The target is an AfsR/SARP family transcriptional regulator from Actinomadura, possibly a single domain of the full protein.

Target sequence: MAGLEFRLFGPLEVADATGRILDLGVRKQRALAAMLATEPGRVVSLDRLVEELWEGDPPAGATRTLQAYIAHLRRVLEPDRPPRTPPATLLTRDPGYLLAVAPGQVDLERFAAGAAEGRAALARGAHREALAALDRALELWRG

The binder is a helical miniprotein of 63 residues.

Starting binder sequence: KKFKKRFEKAFEKAKKELEKLLSDDGGDDEKLKEKVKPALKIVDLLENLFSHNPSEFIKFIFS

Predicted structure:
């Protein structure tokens, strides 16, 4: 679990502990991973995931398709997990799913922390410190 | 599409301003204050996007 890094600022990437970029699959599978990564450690409901992935117009069978996407992501995120063992990274938690990673494993959280540092420094009149924090936050964008 | 292009332009402008700051050896704090504003504006736009509109942010990164 430790060592996964979710990079949302730019083309979506998920890296393992060795720095290898994981193949998350097709566009909706990548979007599903990104949605969960915007709320690390928090449950995102099945209904919301379906609503967002199909922009309010889900086809028949959308829930089953989403569940297949979850199964795929589990295989990618935990490739060495034995069959019939509980997942440890992408969890089922009624009424939906949860990505069990620390916020620091997601670049959004590092960006938010840098923004907060910059605003706090600006409030103190420490303008050089504010620029340094904002520069670090902006460097997260891989464009 | 329009939001993405506007966002990318603002982002590149802020990066150029910070690069200029680094090459100028900085300045006094009052001069630095005027450089913080465009960088903070971009940071605020990004933070607003993913904090209040996560679905729009995801559409943006996959557009």
């Amino acid at each position: 679990m430790a060592g996964l890094e979710f990079r949302l600022f730019g083309p979506l990437e998920v890296a393992d502990a060795t720095g290898r970029i994981l193949d998350l699959g097709v566009r909706k599978q990548r979007a599903l991973a990104a949605m969960l990564a915007t709320e690390p450690g928090r449950v995102v409901s099945l209904d919301r995931l379906v609503e967002e992935l199909w922009e309010g117009d889900p086809p028949a069978g959308a829930t089953r398709t989403l569940q297949a996407y979850i199964a795929h992501l589990r295989r990618v995120l935990e490739p060495d997990r034995p069959p019939r063992t509980p997942p440890a990274t992408l969890l089922t938690r009624d009424p939906g799913y949860l990505l069990a990673v620390a916020p620091g494993q997601v670049d959004l959280e590092r960006f938010a922390a840098g923004a907060a540092e910059g605003r706090a420094a600006l409030a103190r009149g420490a303008h050089r410190e504010a620029l340094a924090a904002l520069d670090r936050a902006l460097e997260l964008w891989r464009g | 599409k329009k939001f993405k292009k506007r966002f990318e332009k603002a982002f590149e402008k802020a990066k150029k301003e910070l690069e200029k700051l680094l090459s100028d050896d900085g300045g006094d704090d009052e001069k630095l204050k005027e450089k913080v504003k465009p960088a903070l504006k971009i940071v605020d736009l990004l933070e607003n996007l993913f904090s209040h509109n996560p679905s729009e942010f995801i559409k943006f990164i996959f557009s």

The site is largely helical. Target F111, L131, L134, L138 and W141 offer a nonpolar surface, accompanied by the polar R119, H127 and R128, while another patch includes target L12, R27, R30 and A31. All structures and binding effects here are model predictions, and experiments could show otherwise.

## Variant 1: F62→Y

If we introduce F62→Y, the prediction is steady binding. In binder helix 3, F62 rests against target L12, R27, R30 and A31. Tyrosine loses L12 and shifts a backbone hydrogen bond from target R27 to R30, so the added hydroxyl seems tolerated without benefit. The starting design remains the parent sequence.

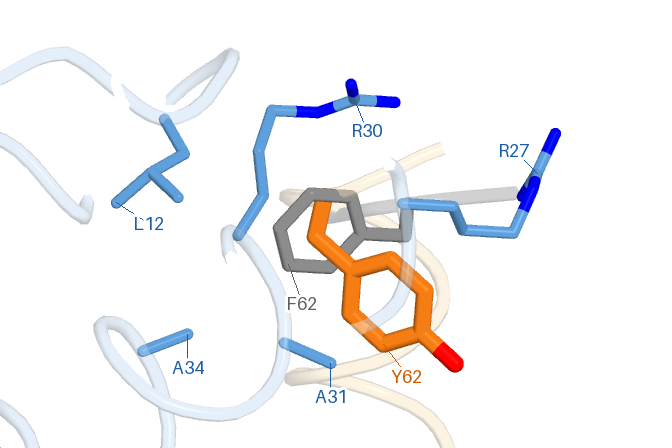
F62→Y beside target L12, R27, R30 and A31, with the old side chain gray, the new one orange and target residues blue. Dashes in these pictures mark polar contacts in a single prediction; the text follows the consensus of the predictions, so the two can differ.

## Variant 2: V43→L/K59→R

In the event of V43→L/K59→R, predicted affinity falls sharply. V43, in helix 2, nestles among target F111, A115, L134 and L138, whereas K59 only grazes target E55. Leucine may crowd that hollow, but the variant has no reliable modelled placement and the two effects cannot be separated.

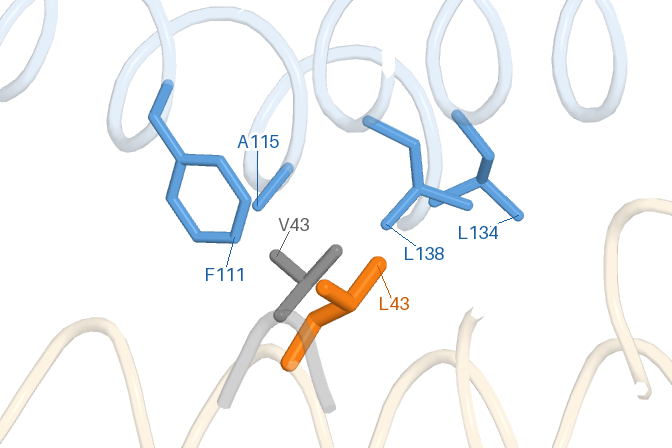
V43→L with target F111, A115, L134 and L138.

## Variant 3: D44→S/P54→G

D44→S/P54→G is predicted to disfavor complex formation, and the binder's position becomes uncertain. Serine cannot reproduce the salt bridge from D44 to target R119. P54 hardly reaches target T38, but glycine could loosen helix 3, so either mutation may be responsible.

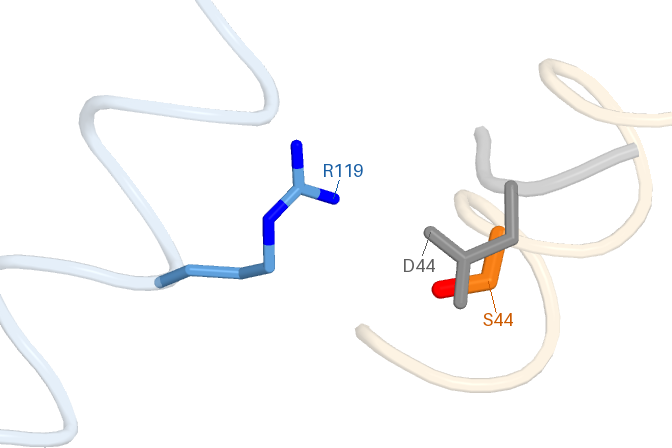
D44→S with target R119.

## Variant 4: V43→Y

If the binder undergoes V43→Y, its complex is expected to form far less readily. No dependable arrangement emerges. This single mutation suggests that the hollow beside target F111 and L134 suits compact valine and lacks room for a phenolic ring.

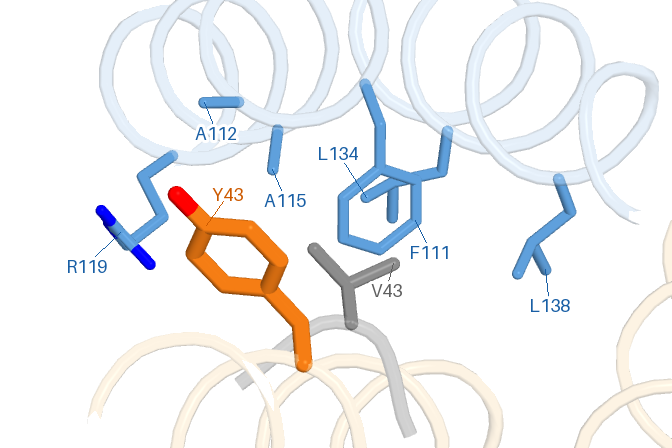
V43→Y with target F111, A115, L134 and L138.

## Variant 5: F57→Q/F62→H

With F57→Q/F62→H, we see looser predicted binding and no well-defined complex. F57 lies against target L8 and L108, and F62 covers the patch around target A31. Both replacements are more polar, which plausibly weakens the hydrophobic hold of helix 3.

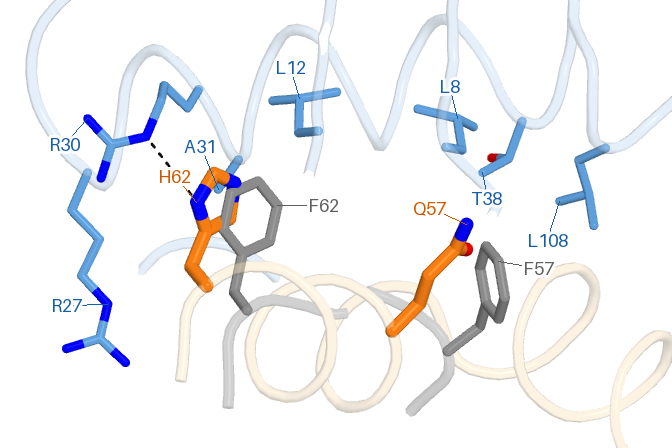
F57→Q/F62→H with target L8, L12, R27, R30, A31 and L108.

## Variant 6: E47→A/S55→D

After E47→A/S55→D, computed affinity drops steeply, leaving the binding mode unresolved. E47 lies against target F111 and pairs with target R119, a salt bridge that alanine cannot make. S55 hydrogen-bonds to target E52, which aspartate might repel. Both changes could contribute.

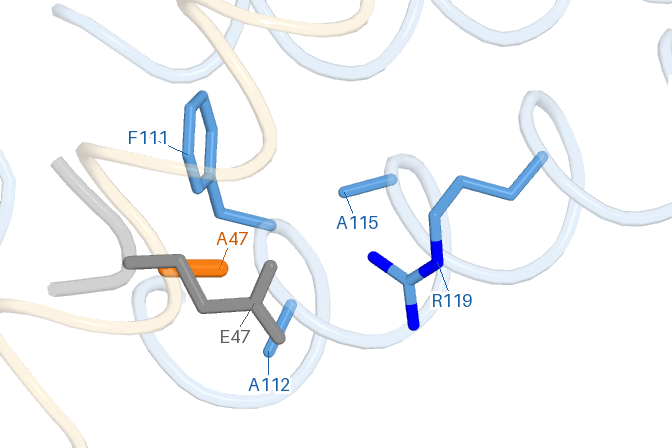
E47→A with target F111 and R119.

## Variant 7: A39→L/V43→Q

A39→L/V43→Q strongly disfavors complex formation in the model, which finds no convincing placement. Both original residues touch target L134. Leucine adds bulk, while glutamine brings a polar amide to a nonpolar hollow. The result fits a need for compactness at position 43, though it does not isolate it.

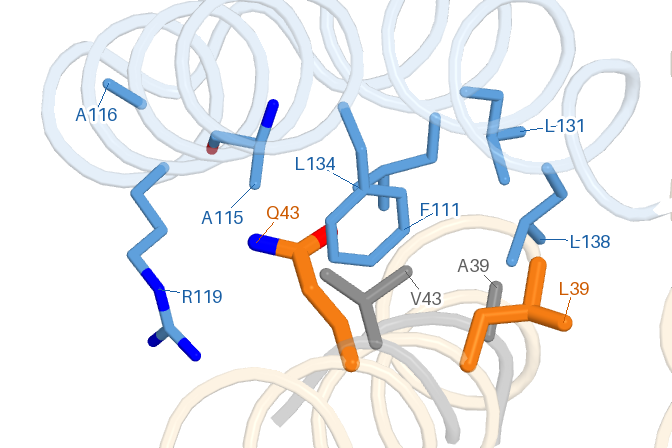
A39→L/V43→Q with target F111, A115, L134 and L138.

## Variant 8: L18→F/L46→Y

If the binder undergoes L18→F/L46→Y, the complex is predicted to form less readily. L18, in helix 1, meets target L131 and D135, and L46 meets target F111. Either ring might be too bulky, but the variant's geometry is too uncertain to tell.

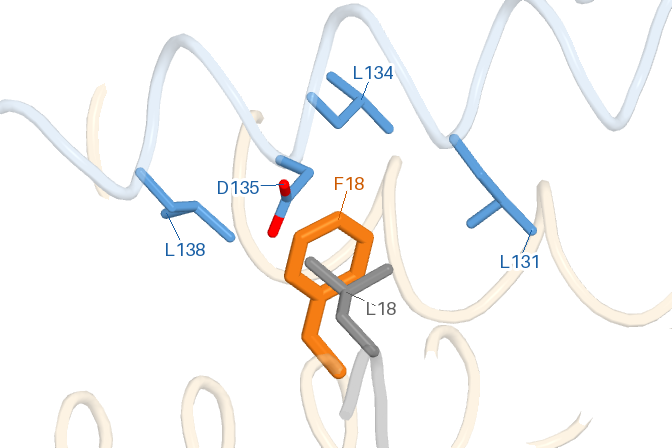
L18→F, laid onto the parent's pose, with target L131, L134, D135 and L138.

## Variant 9: F62→L

If we introduce F62→L, what we see is tighter predicted binding. Leucine keeps the contacts with target L12, R27, R30 and A31, including the backbone hydrogen bond to R27. Binder I61 now reaches target G10 and binder F7 reaches target F9, though V43 leaves target A115. A smaller nonpolar side chain may let helix 3 settle more comfortably. This variant becomes the parent sequence.

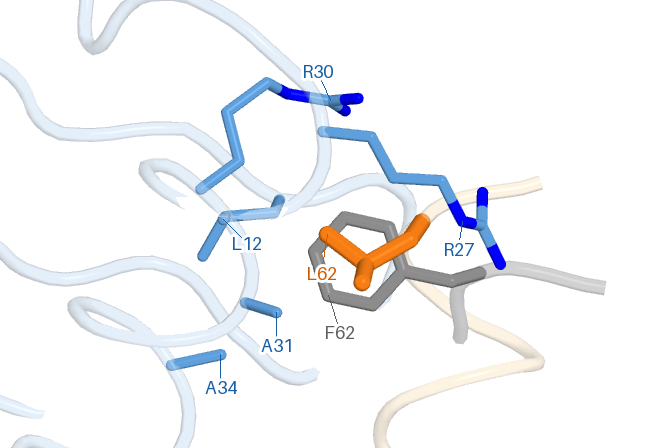
F62→L with target L12, R27, R30 and A31.

## Variant 10: K33→P/L40→F

In the event of K33→P/L40→F, predicted affinity stays about level. Proline still touches target H127, and phenylalanine spreads beyond target R119 and L134 to G118, L122 and A130. Binder L18 and V43 both lose target L138, however, so gains and losses may cancel. The parent is unchanged.

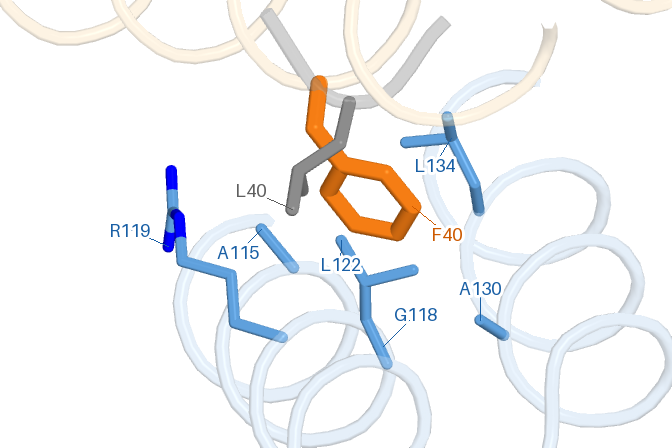
L40→F with target G118, R119, L122, A130 and L134.

## Variant 11: V36→I/F50→L

V36→I/F50→L is predicted to favor complex formation. Isoleucine retains valine's contacts with target L122, H127 and L131, perhaps filling the space more fully. Leucine at 50 keeps target F9 and L108 but gives up F111. The contacts do not reveal which mutation helps, and both pass into the parent sequence.

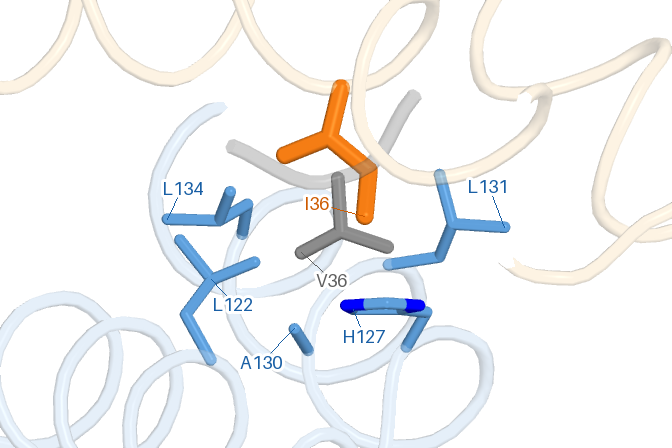
V36→I with target L122, H127 and L131.

## Variant 12: L18→F

If the binder undergoes L18→F alone, the modelled complex forms less readily. The ring adds target L134 and L138 to leucine's partners, L131 and D135. Meanwhile binder K15 loses its salt bridge to target D135 and its packing against target L138 and E139. The extra bulk may disturb the seating of helix 1.

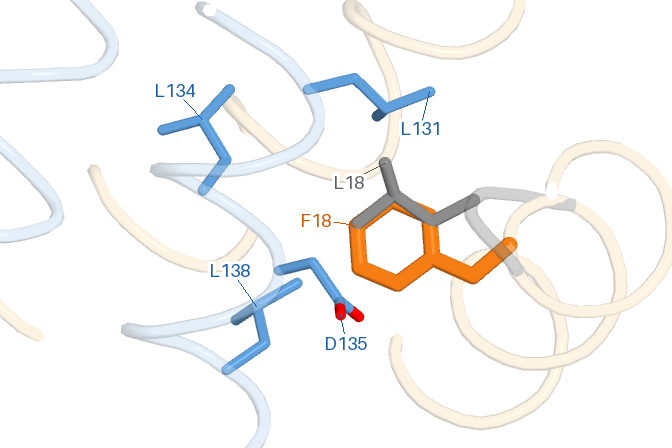
L18→F with target L131, L134, D135 and L138.

## Variant 13: D25→P/D29→I

Introducing D25→P/D29→I gives much looser predicted binding. D29, in helix 2, makes backbone and side-chain hydrogen bonds with target H127, and isoleucine keeps only the packing. Loop position 25 merely brushes target R128 before and after, although proline could constrain the loop and add to the cost.

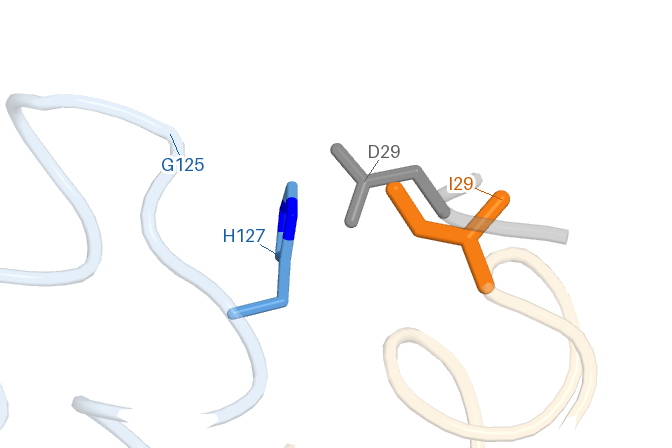
D29→I with target G125 and H127.

## Variant 14: D29→E

In the event of D29→E, affinity is expected to decrease. Glutamate preserves the charge, the packing and a hydrogen bond with target H127, but the backbone hydrogen bond disappears. Aspartate's shorter reach appears to matter here.

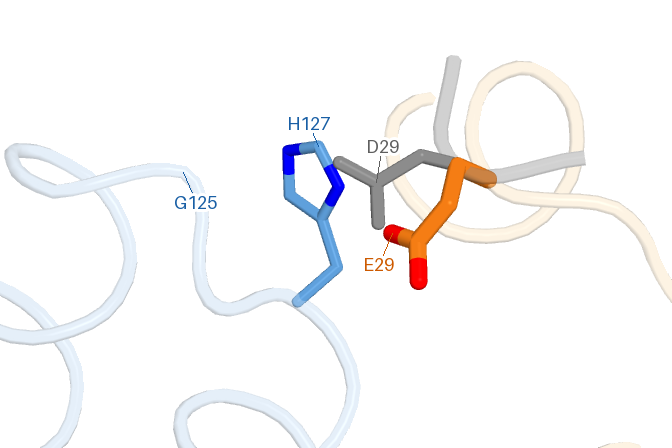
D29→E with target G125 and H127.

## Variant 15: K15→L/G27→D

K15→L/G27→D leaves predicted complex formation essentially unaffected. Leucine forfeits the salt bridges from K15 to target D135 and E139, while the new loop aspartate only skims target R128. Those bridges may be worth little, so their loss need not explain the effect of L18→F. Neither mutation is kept.

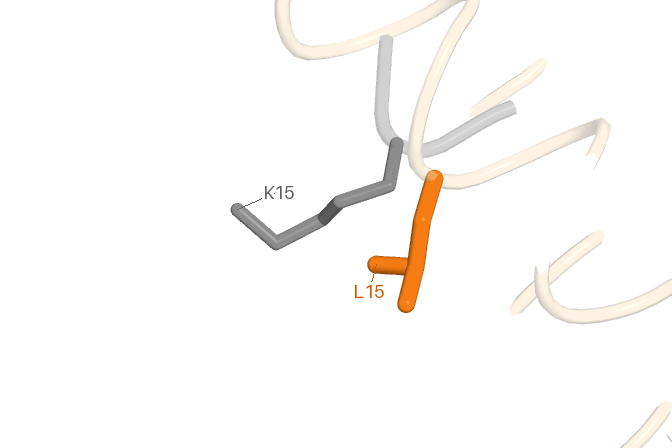
K15→L, with the old binder laid onto the new pose and no target residue near enough to draw.

## Variant 16: L32→E/F57→V

If the binder undergoes L32→E/F57→V, the computed complex forms far less readily. Glutamate keeps target H127 but loses leucine's packing on target R128. Valine makes no lasting contact where F57 touched target L8 and F9. Lost nonpolar packing at either position could account for the decline.

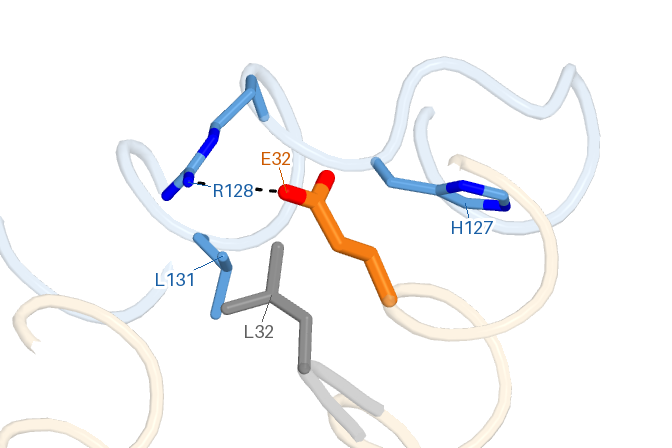
L32→E with target H127, R128 and L131.

## Variant 17: D29→I/K33→E

If we introduce D29→I/K33→E, the model gives looser binding. Position 33 still leans on target H127, but isoleucine at 29 scarcely reaches it and the hydrogen bonds are gone. This agrees with the other replacements of D29, although the charge reversal at 33 may also contribute.

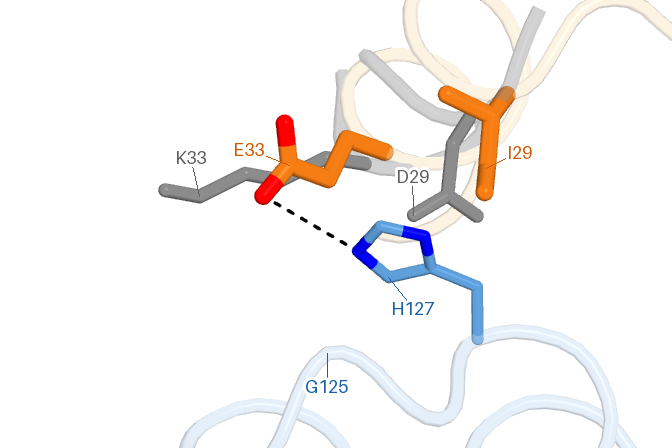
D29→I/K33→E with target G125 and H127.

## Variant 18: D24→N/A39→V

In the event of D24→N/A39→V, predicted affinity increases. The immediate contacts do not explain why: loop position 24 loses a backbone hydrogen bond to target R128, and valine touches target L134 only lightly. Elsewhere, binder F7, A14 and L40 gain target F9, L138 and R119, respectively, hinting at a small reseating. Both mutations are retained.

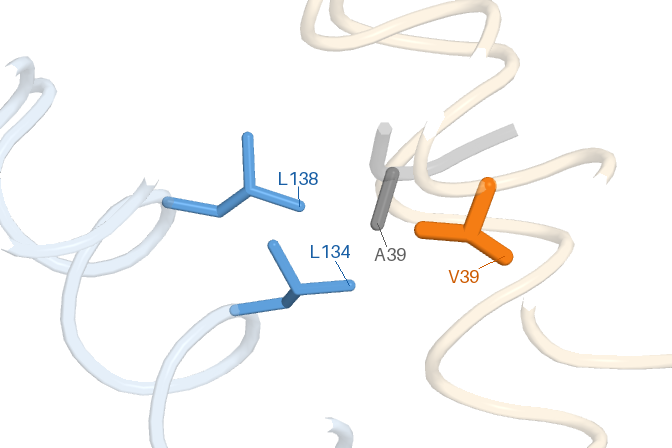
A39→V with target L134 and L138.

## What the target wants

The best design carries D24→N/V36→I/A39→V/F50→L/F62→L. It is predicted to bind far better than the starting design, with a confidently modelled interface.

Final binder sequence: KKFKKRFEKAFEKAKKELEKLLSNDGGDDEKLKEKIKPVLKIVDLLENLLSHNPSEFIKFILS

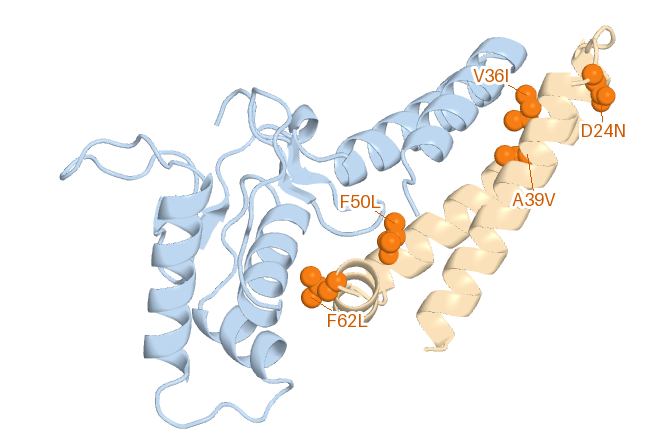
The final complex, with the target pale blue, the binder pale orange and side chains that differ from the start as orange spheres.

The predictions favor a broad nonpolar face. Binder F7, F11 and F60 gather at target W141, L18 meets target L131 and L134, I36 meets target L122, and F57 meets target L8 and L108. Leucine is preferred to an aromatic ring at binder positions 18 and 62. Position 43 appears to need compact valine, since every variant with a larger residue there fares much worse.

Among polar contacts, the predictions favor aspartate at 29, hydrogen-bonded to target H127. They also support keeping D44 and E47 against target R119, S55 against target E52, and nonpolar L32 and F57, although these are tested only in double mutants. The changes to avoid are added bulk at 18 or 43, a longer or nonpolar residue at 29, and probably any loss of the acids facing target R119.